The starting design was an 85-residue helical minibinder directed at an ArpU-family phage transcriptional regulator from Peptococcus.

Target sequence: MPRNGADYQRLRHQAQRLGLNLSTAIPQMKRLLDDYASLAWLTDAPTRPRSARLFSPDQTADALLLLDHWTEANRNPDRAARQIRQNAFLKTMLEQAIDATARYPGEGQCYAAILHRYYCTYPRPTDMAIMDDLHLERSSYYCKKKEAVLCCAIAFFGTVSEECNL

Starting binder sequence: MSNLRYIKKFLYAMIELLLEIVSRSDEEGEKARRELEELLEEVRSAKSLEELIEIYRKLRRVQRKYGLPSDYKSMKRAYYRSRRQ

Computed backbone of the complex, before any changes:
Amino acid sequence: MPRNGADYQRLRHQAQRLGLNLSTAIPQMKRLLDDYASLAWLTDAPTRPRSARLFSPDQTADALLLLDHWTEANRNPDRAARQIRQNAFLKTMLEQAIDATARYPGEGQCYAAILHRYYCTYPRPTDMAIMDDLHLERSSYYCKKKEAVLCCAIAFFGTVSEECNL
Amino acid sequence: MSNLRYIKKFLYAMIELLLEIVSRSDEEGEKARRELEELLEEVRSAKSLEELIEIYRKLRRVQRKYGLPSDYKSMKRAYYRSRRQ
């Protein structure tokens, strides 16, 4: 009996085609999302539109340094959460990846709803509360939550570039 | 999508600025220039954030190895200083 649905295997194949190392990308995505969520009780930094914004070279450099050190190793979650909130570029990357998940064909809106409830809501609701709110049975919910994180990881870490600017 | 493109442009510009700073013709300068040019090609062909993070890690090692400025302000000051000669 497969533990994952057809969408999970499709998402895995897409990630593999993009060259993502799933053994690192998925745990790193979970860690970034958890750290983002740990300061959700602070409401003083609302999301801004990013379409016309240019980030400073220093913010970009800092984001790359933070991501390089964002591993499964023991980390102080409060410091990590402050680093995300204080770096507008990294915060934007995370928020845009969650929003991009909603555009995934078929289940994308369900995935985004799970991610928003679990990682962007304070206090964090229990999995059971989210299941009830979204009208999902237990096994379906946990499968979709796993798929949602994978889809988010693809949006955050993976891309196929056809740009000619370089 | 736009974030990956933005990071690629950032790294490309950073490496090009460092190449302009390393204008020496001695052996150390040639070694630094060669390593920076290799990184520049890696940026051009990179297709994922993971690759770009690794390239930045390599770049920081090159900057330390050859004593190149690591922050953007210092890089710009070194660039303008090199142009005045």

The binder's first and third helices lay against a largely nonpolar target surface that included A61, L64, L65, F89, M93 and F157, while its fourth helix reached target P57. All structures and binding effects described here were computed, not measured. Each variant was built on the incumbent, the best design up to that point.

The first variant combined L4N, R5T and R57Y. Binder L4 had rested on target T159, R5 had grazed target E163, and R57 had formed a salt bridge with target D68. The variant was classified as strongly affinity-reducing in the prediction, and no reliable complex emerged. Losing the charge pair or the nonpolar contact could have been responsible, but the changes were not separated.

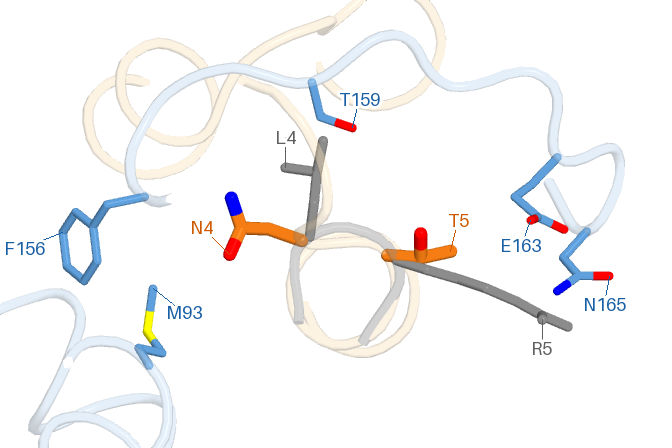
R5T and L4N near target T159 and E163, with old side chains in gray, new ones in orange and target residues in blue. Here and below, any dashes link polar atoms that lie close in one sampled model; some don't hold up in repeat predictions, and the text doesn't count them.

Y72F removed the hydroxyl from a fourth-helix tyrosine that lay against target P57. With Y72F installed, the design was predicted to be a far inferior binder, with no dependable placement on the target. Since the ring was retained, the hydroxyl may have mattered, although the starting contacts showed no partner for it.

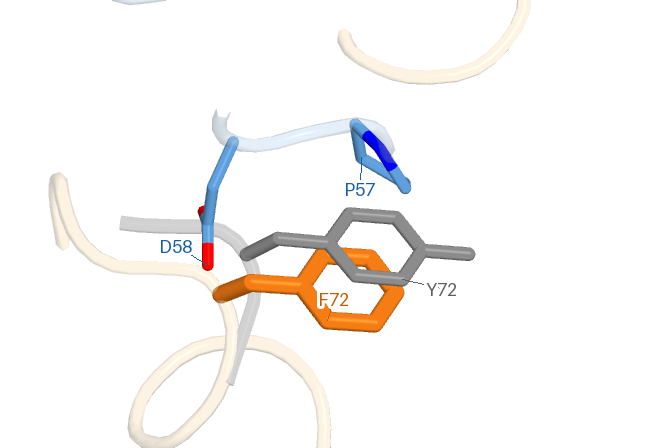
Y72F beside target P57 and D58.

The next variant carried L11I, R57Q and Y72A. Binder L11 had lightly brushed target L64, while R57 paired with target D68 and Y72 covered target P57. Predicted binding deteriorated sharply relative to the incumbent, and the docking became uncertain. Glutamine lacks arginine's charge and alanine lacks tyrosine's ring, but no single change could be blamed.

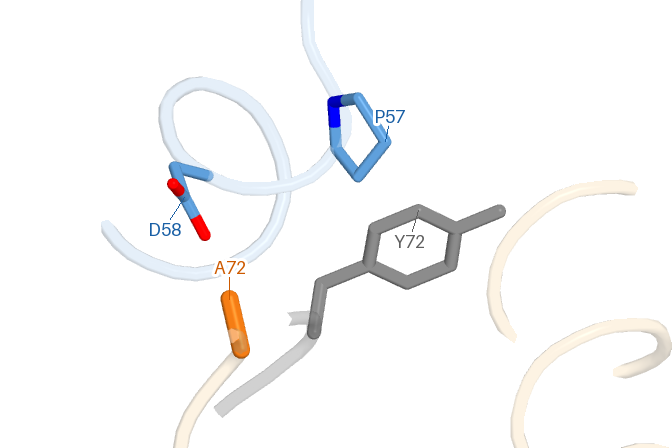
Y72A beside target P57 and D58.

I7W enlarged a first-helix residue nestled among target L64, F89 and M93. When I7W was modeled, the complex was severely destabilized and had no well-defined arrangement. The indole was probably too bulky for a space that isoleucine already filled.

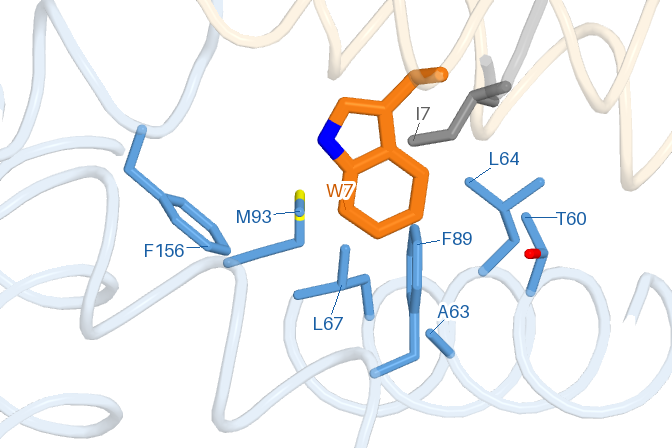
I7W among target T60, L64, F89 and M93.

Y72L replaced the ring on target P57 with a branched aliphatic side chain. It appeared to leave predicted affinity much lower, and the binder could not be placed reliably. Together with Y72F, this suggested that nonpolar bulk alone could not substitute for tyrosine here.

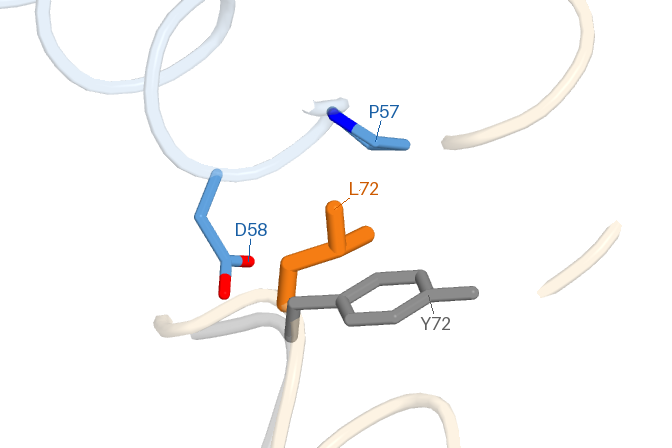
Y72L next to target P57 and D58.

L4I altered the branching of the first-helix residue resting on target T159. Given L4I, the model expected improved binding, and the variant became the incumbent. I4 kept the T159 contact, and binder R60 in the third helix gained a salt bridge with target D68. A subtle reseating of the binder may have favored that distant pair, as the local contacts did not explain the gain.

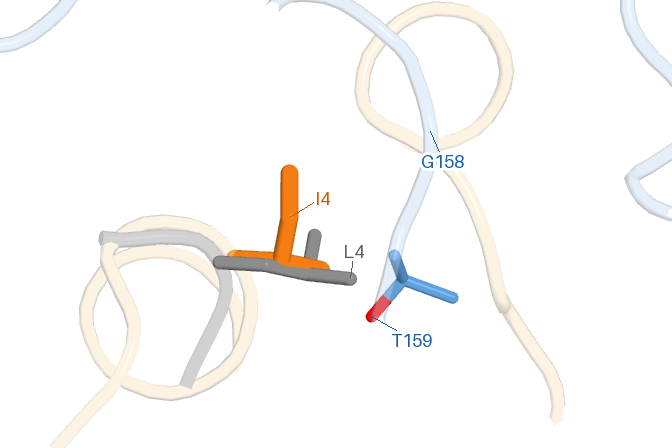
L4I near target G158 and T159.

S48T added a methyl group to a binder loop residue that had only skimmed target L18, L20 and F157. The prediction classed it as strongly affinity-reducing, and no trustworthy complex was obtained. Such light contacts offered no clear explanation for so large an effect.

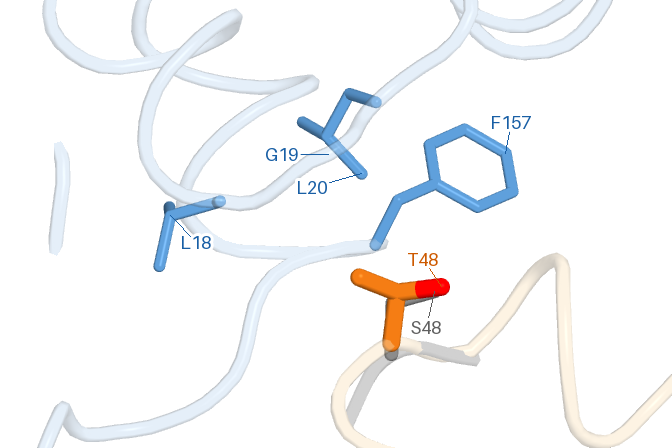
S48T near target L18, L20 and F157.

Y6K, K8E and F10Y were introduced together in the first helix. Binder Y6 had hydrogen-bonded to the backbone of target F55 and lain against F55 and F89. Binder K8 had touched target L166, and F10 had spanned target P57, T60, A61 and L64. With these changes installed, the design was expected to be a much poorer binder, and its position was unresolved. Loss of the Y6 ring, the charge reversal or a hydroxyl crowded into the F10 site could each have contributed.

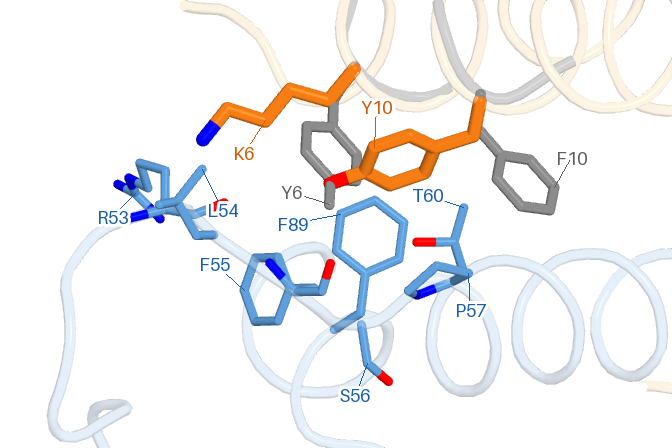
F10Y and Y6K near target F55, P57, T60 and F89.

F10V shrank the side chain that spanned target P57, T60, A61 and L64. Predicted binding improved over the incumbent, and the change was carried forward. V10 retained P57 and T60, while binder I7 newly reached target T60 and binder M14 reached target A61. Binder K8 and Y12 lost contact with target L166, and binder E50 lost a hydrogen bond to target T24. The smaller residue probably let the first helix settle closer to the target, outweighing those peripheral losses.

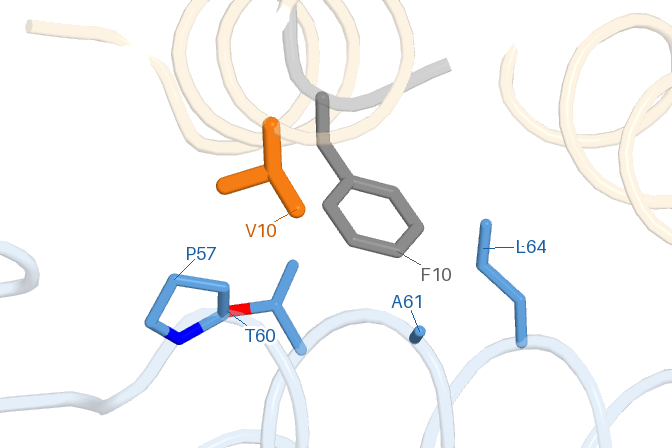
F10V with target P57, T60, A61 and L64.

M14W enlarged the first-helix residue that now sat on target A61. When it was modeled, the complex was greatly destabilized. W14 still touched A61, but the binder shifted on the target, suggesting that the rigid ring did not fit where flexible methionine had.

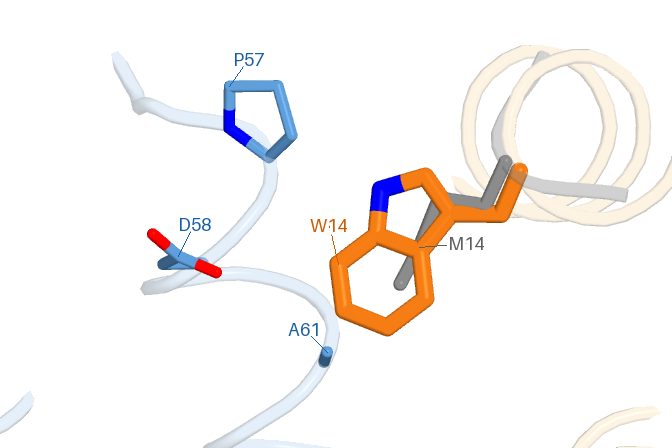
M14W near target P57, D58 and A61.

Another variant combined K47R, S48T and K76R. In the binder loop, K47 had grazed target T159 and S48 had grazed target F157 and T159, while K76 in the fourth helix had no consistent partner. The combination appeared to leave predicted affinity higher, and it became the incumbent. R47 lightly touched target R17, T159 and V160, T48 rested on target L20, and R76 still made no lasting contact. Binder E50 gained a hydrogen bond to the backbone of target N21. The loop may have seated better, but no change could be credited individually. Because S48T alone had scored poorly, its effect seemed to depend on the accompanying changes or on the earlier F10V.

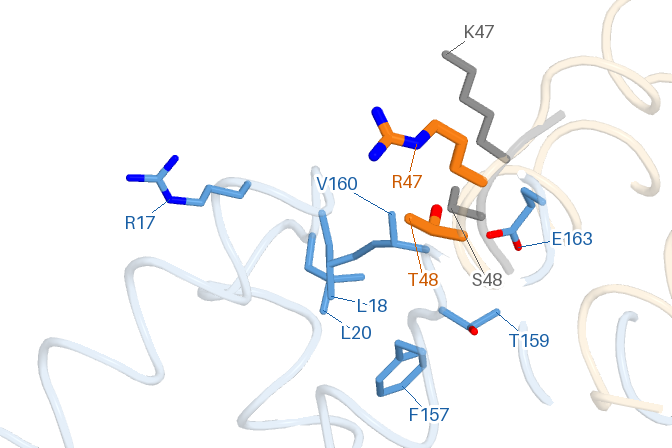
K47R and S48T near target R17, L20, F157, T159 and V160.

R5E, Y6I and Y56T were then applied together. Binder R5 had touched target L166, and Y6 had bonded to the backbone of target F55 while contacting T60 and F89. Binder Y56, in the third helix, had covered target A61 and L64. Given these changes, the model expected greatly diminished binding and found no convincing arrangement. Removing aromatic rings from both helices was a plausible cause, though the charge reversal could also have mattered.

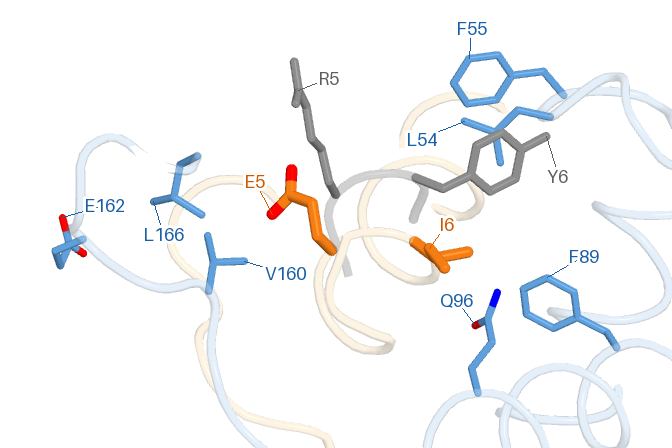
Y6I and R5E near target F55, F89, E162 and L166.

E50W replaced a third-helix glutamate that hydrogen-bonded to target T24 and the backbone of target N21. The variant was classified as strongly affinity-reducing by the model. W50 lay against target T24, A25, Q28 and F157, and binder Y12 and Y56 picked up target L166 and L65, respectively. However, the E50 hydrogen bonds disappeared and binder T48 left target L20. The added nonpolar contact apparently could not replace a polar fit at this edge.

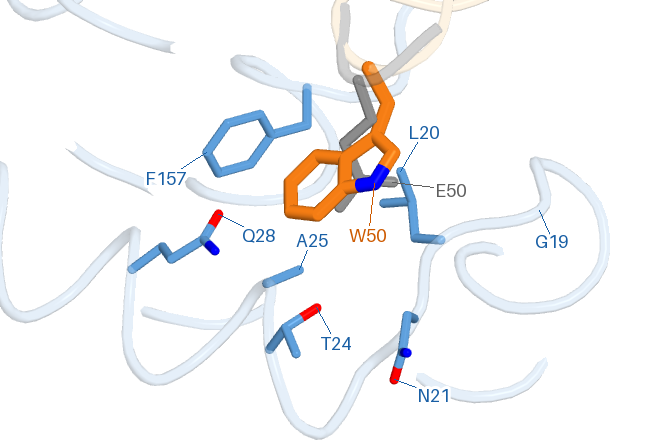
E50W near target N21, T24, A25, Q28 and F157.

N3P altered a residue at the start of the first helix that touched target F89 and M93 and hydrogen-bonded to target Q96. With N3P installed, the design was predicted to be a roughly equivalent binder, and the incumbent was retained. P3 contacted all three residues without the hydrogen bond, and binder R47 gained a backbone-to-backbone hydrogen bond with target T159. Proline is often tolerated in a helix's first turn, and the Q96 bond was apparently dispensable or offset.

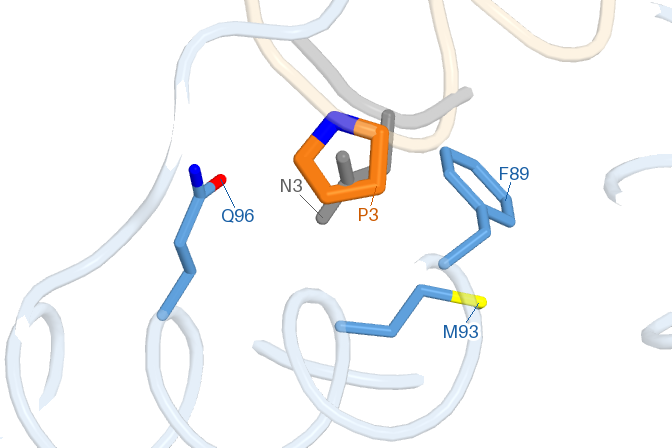
N3P with target F89, M93 and Q96.

R60Y replaced a third-helix arginine that lay along target L65 and formed a salt bridge with target D68. Predicted binding deteriorated steeply against the incumbent, leaving no reliable complex. Tyrosine could offer a nonpolar surface to L65 but no positive charge to D68, which probably accounted for the loss.

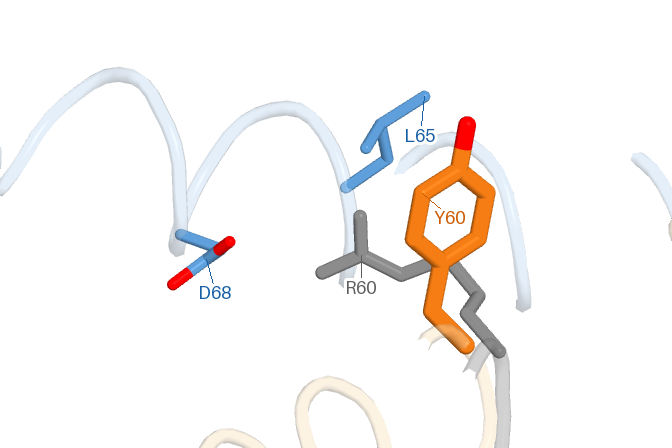
R60Y beside target L65 and D68.

The best design overall carried L4I, F10V, K47R, S48T and K76R. It had a confidently modeled interface and was predicted to bind far better than the starting design.

Final binder sequence: MSNIRYIKKVLYAMIELLLEIVSRSDEEGEKARRELEELLEEVRSARTLEELIEIYRKLRRVQRKYGLPSDYKSMRRAYYRSRRQ

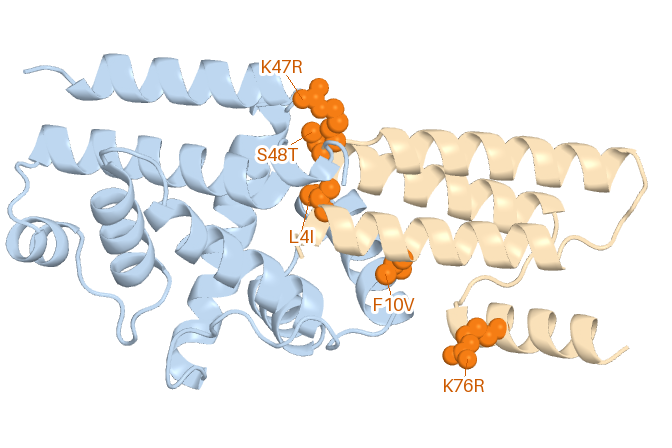
The final complex, with the target in pale blue, the binder in pale orange and side chains that differ from the start as orange spheres.

Overall, the predictions favored modestly sized nonpolar side chains along the binder's first helix: I4 on target T159, I7 on target T60, L64 and F89, V10 on target P57 and T60, and M14 on target A61. In the third helix, binder L49 sat against target M93, F156 and F157, and I53 against target L67 and D68, although neither was varied. Binder Y6 and Y56 supplied aromatic contacts, but were changed only in combinations.

Around this core, the predictions favored positive charge facing target D68, most directly at binder position 60 and probably also at 57. They also favored glutamate at binder position 50, hydrogen-bonding to target N21 and T24, and specifically tyrosine at binder position 72, over target P57. Binder position 3 accepted asparagine or proline, whereas threonine at 48 was favored only in context. The changes to avoid were tryptophan at binder positions 7, 14 or 50, replacement of Y72, and loss of the arginines facing the target's D68.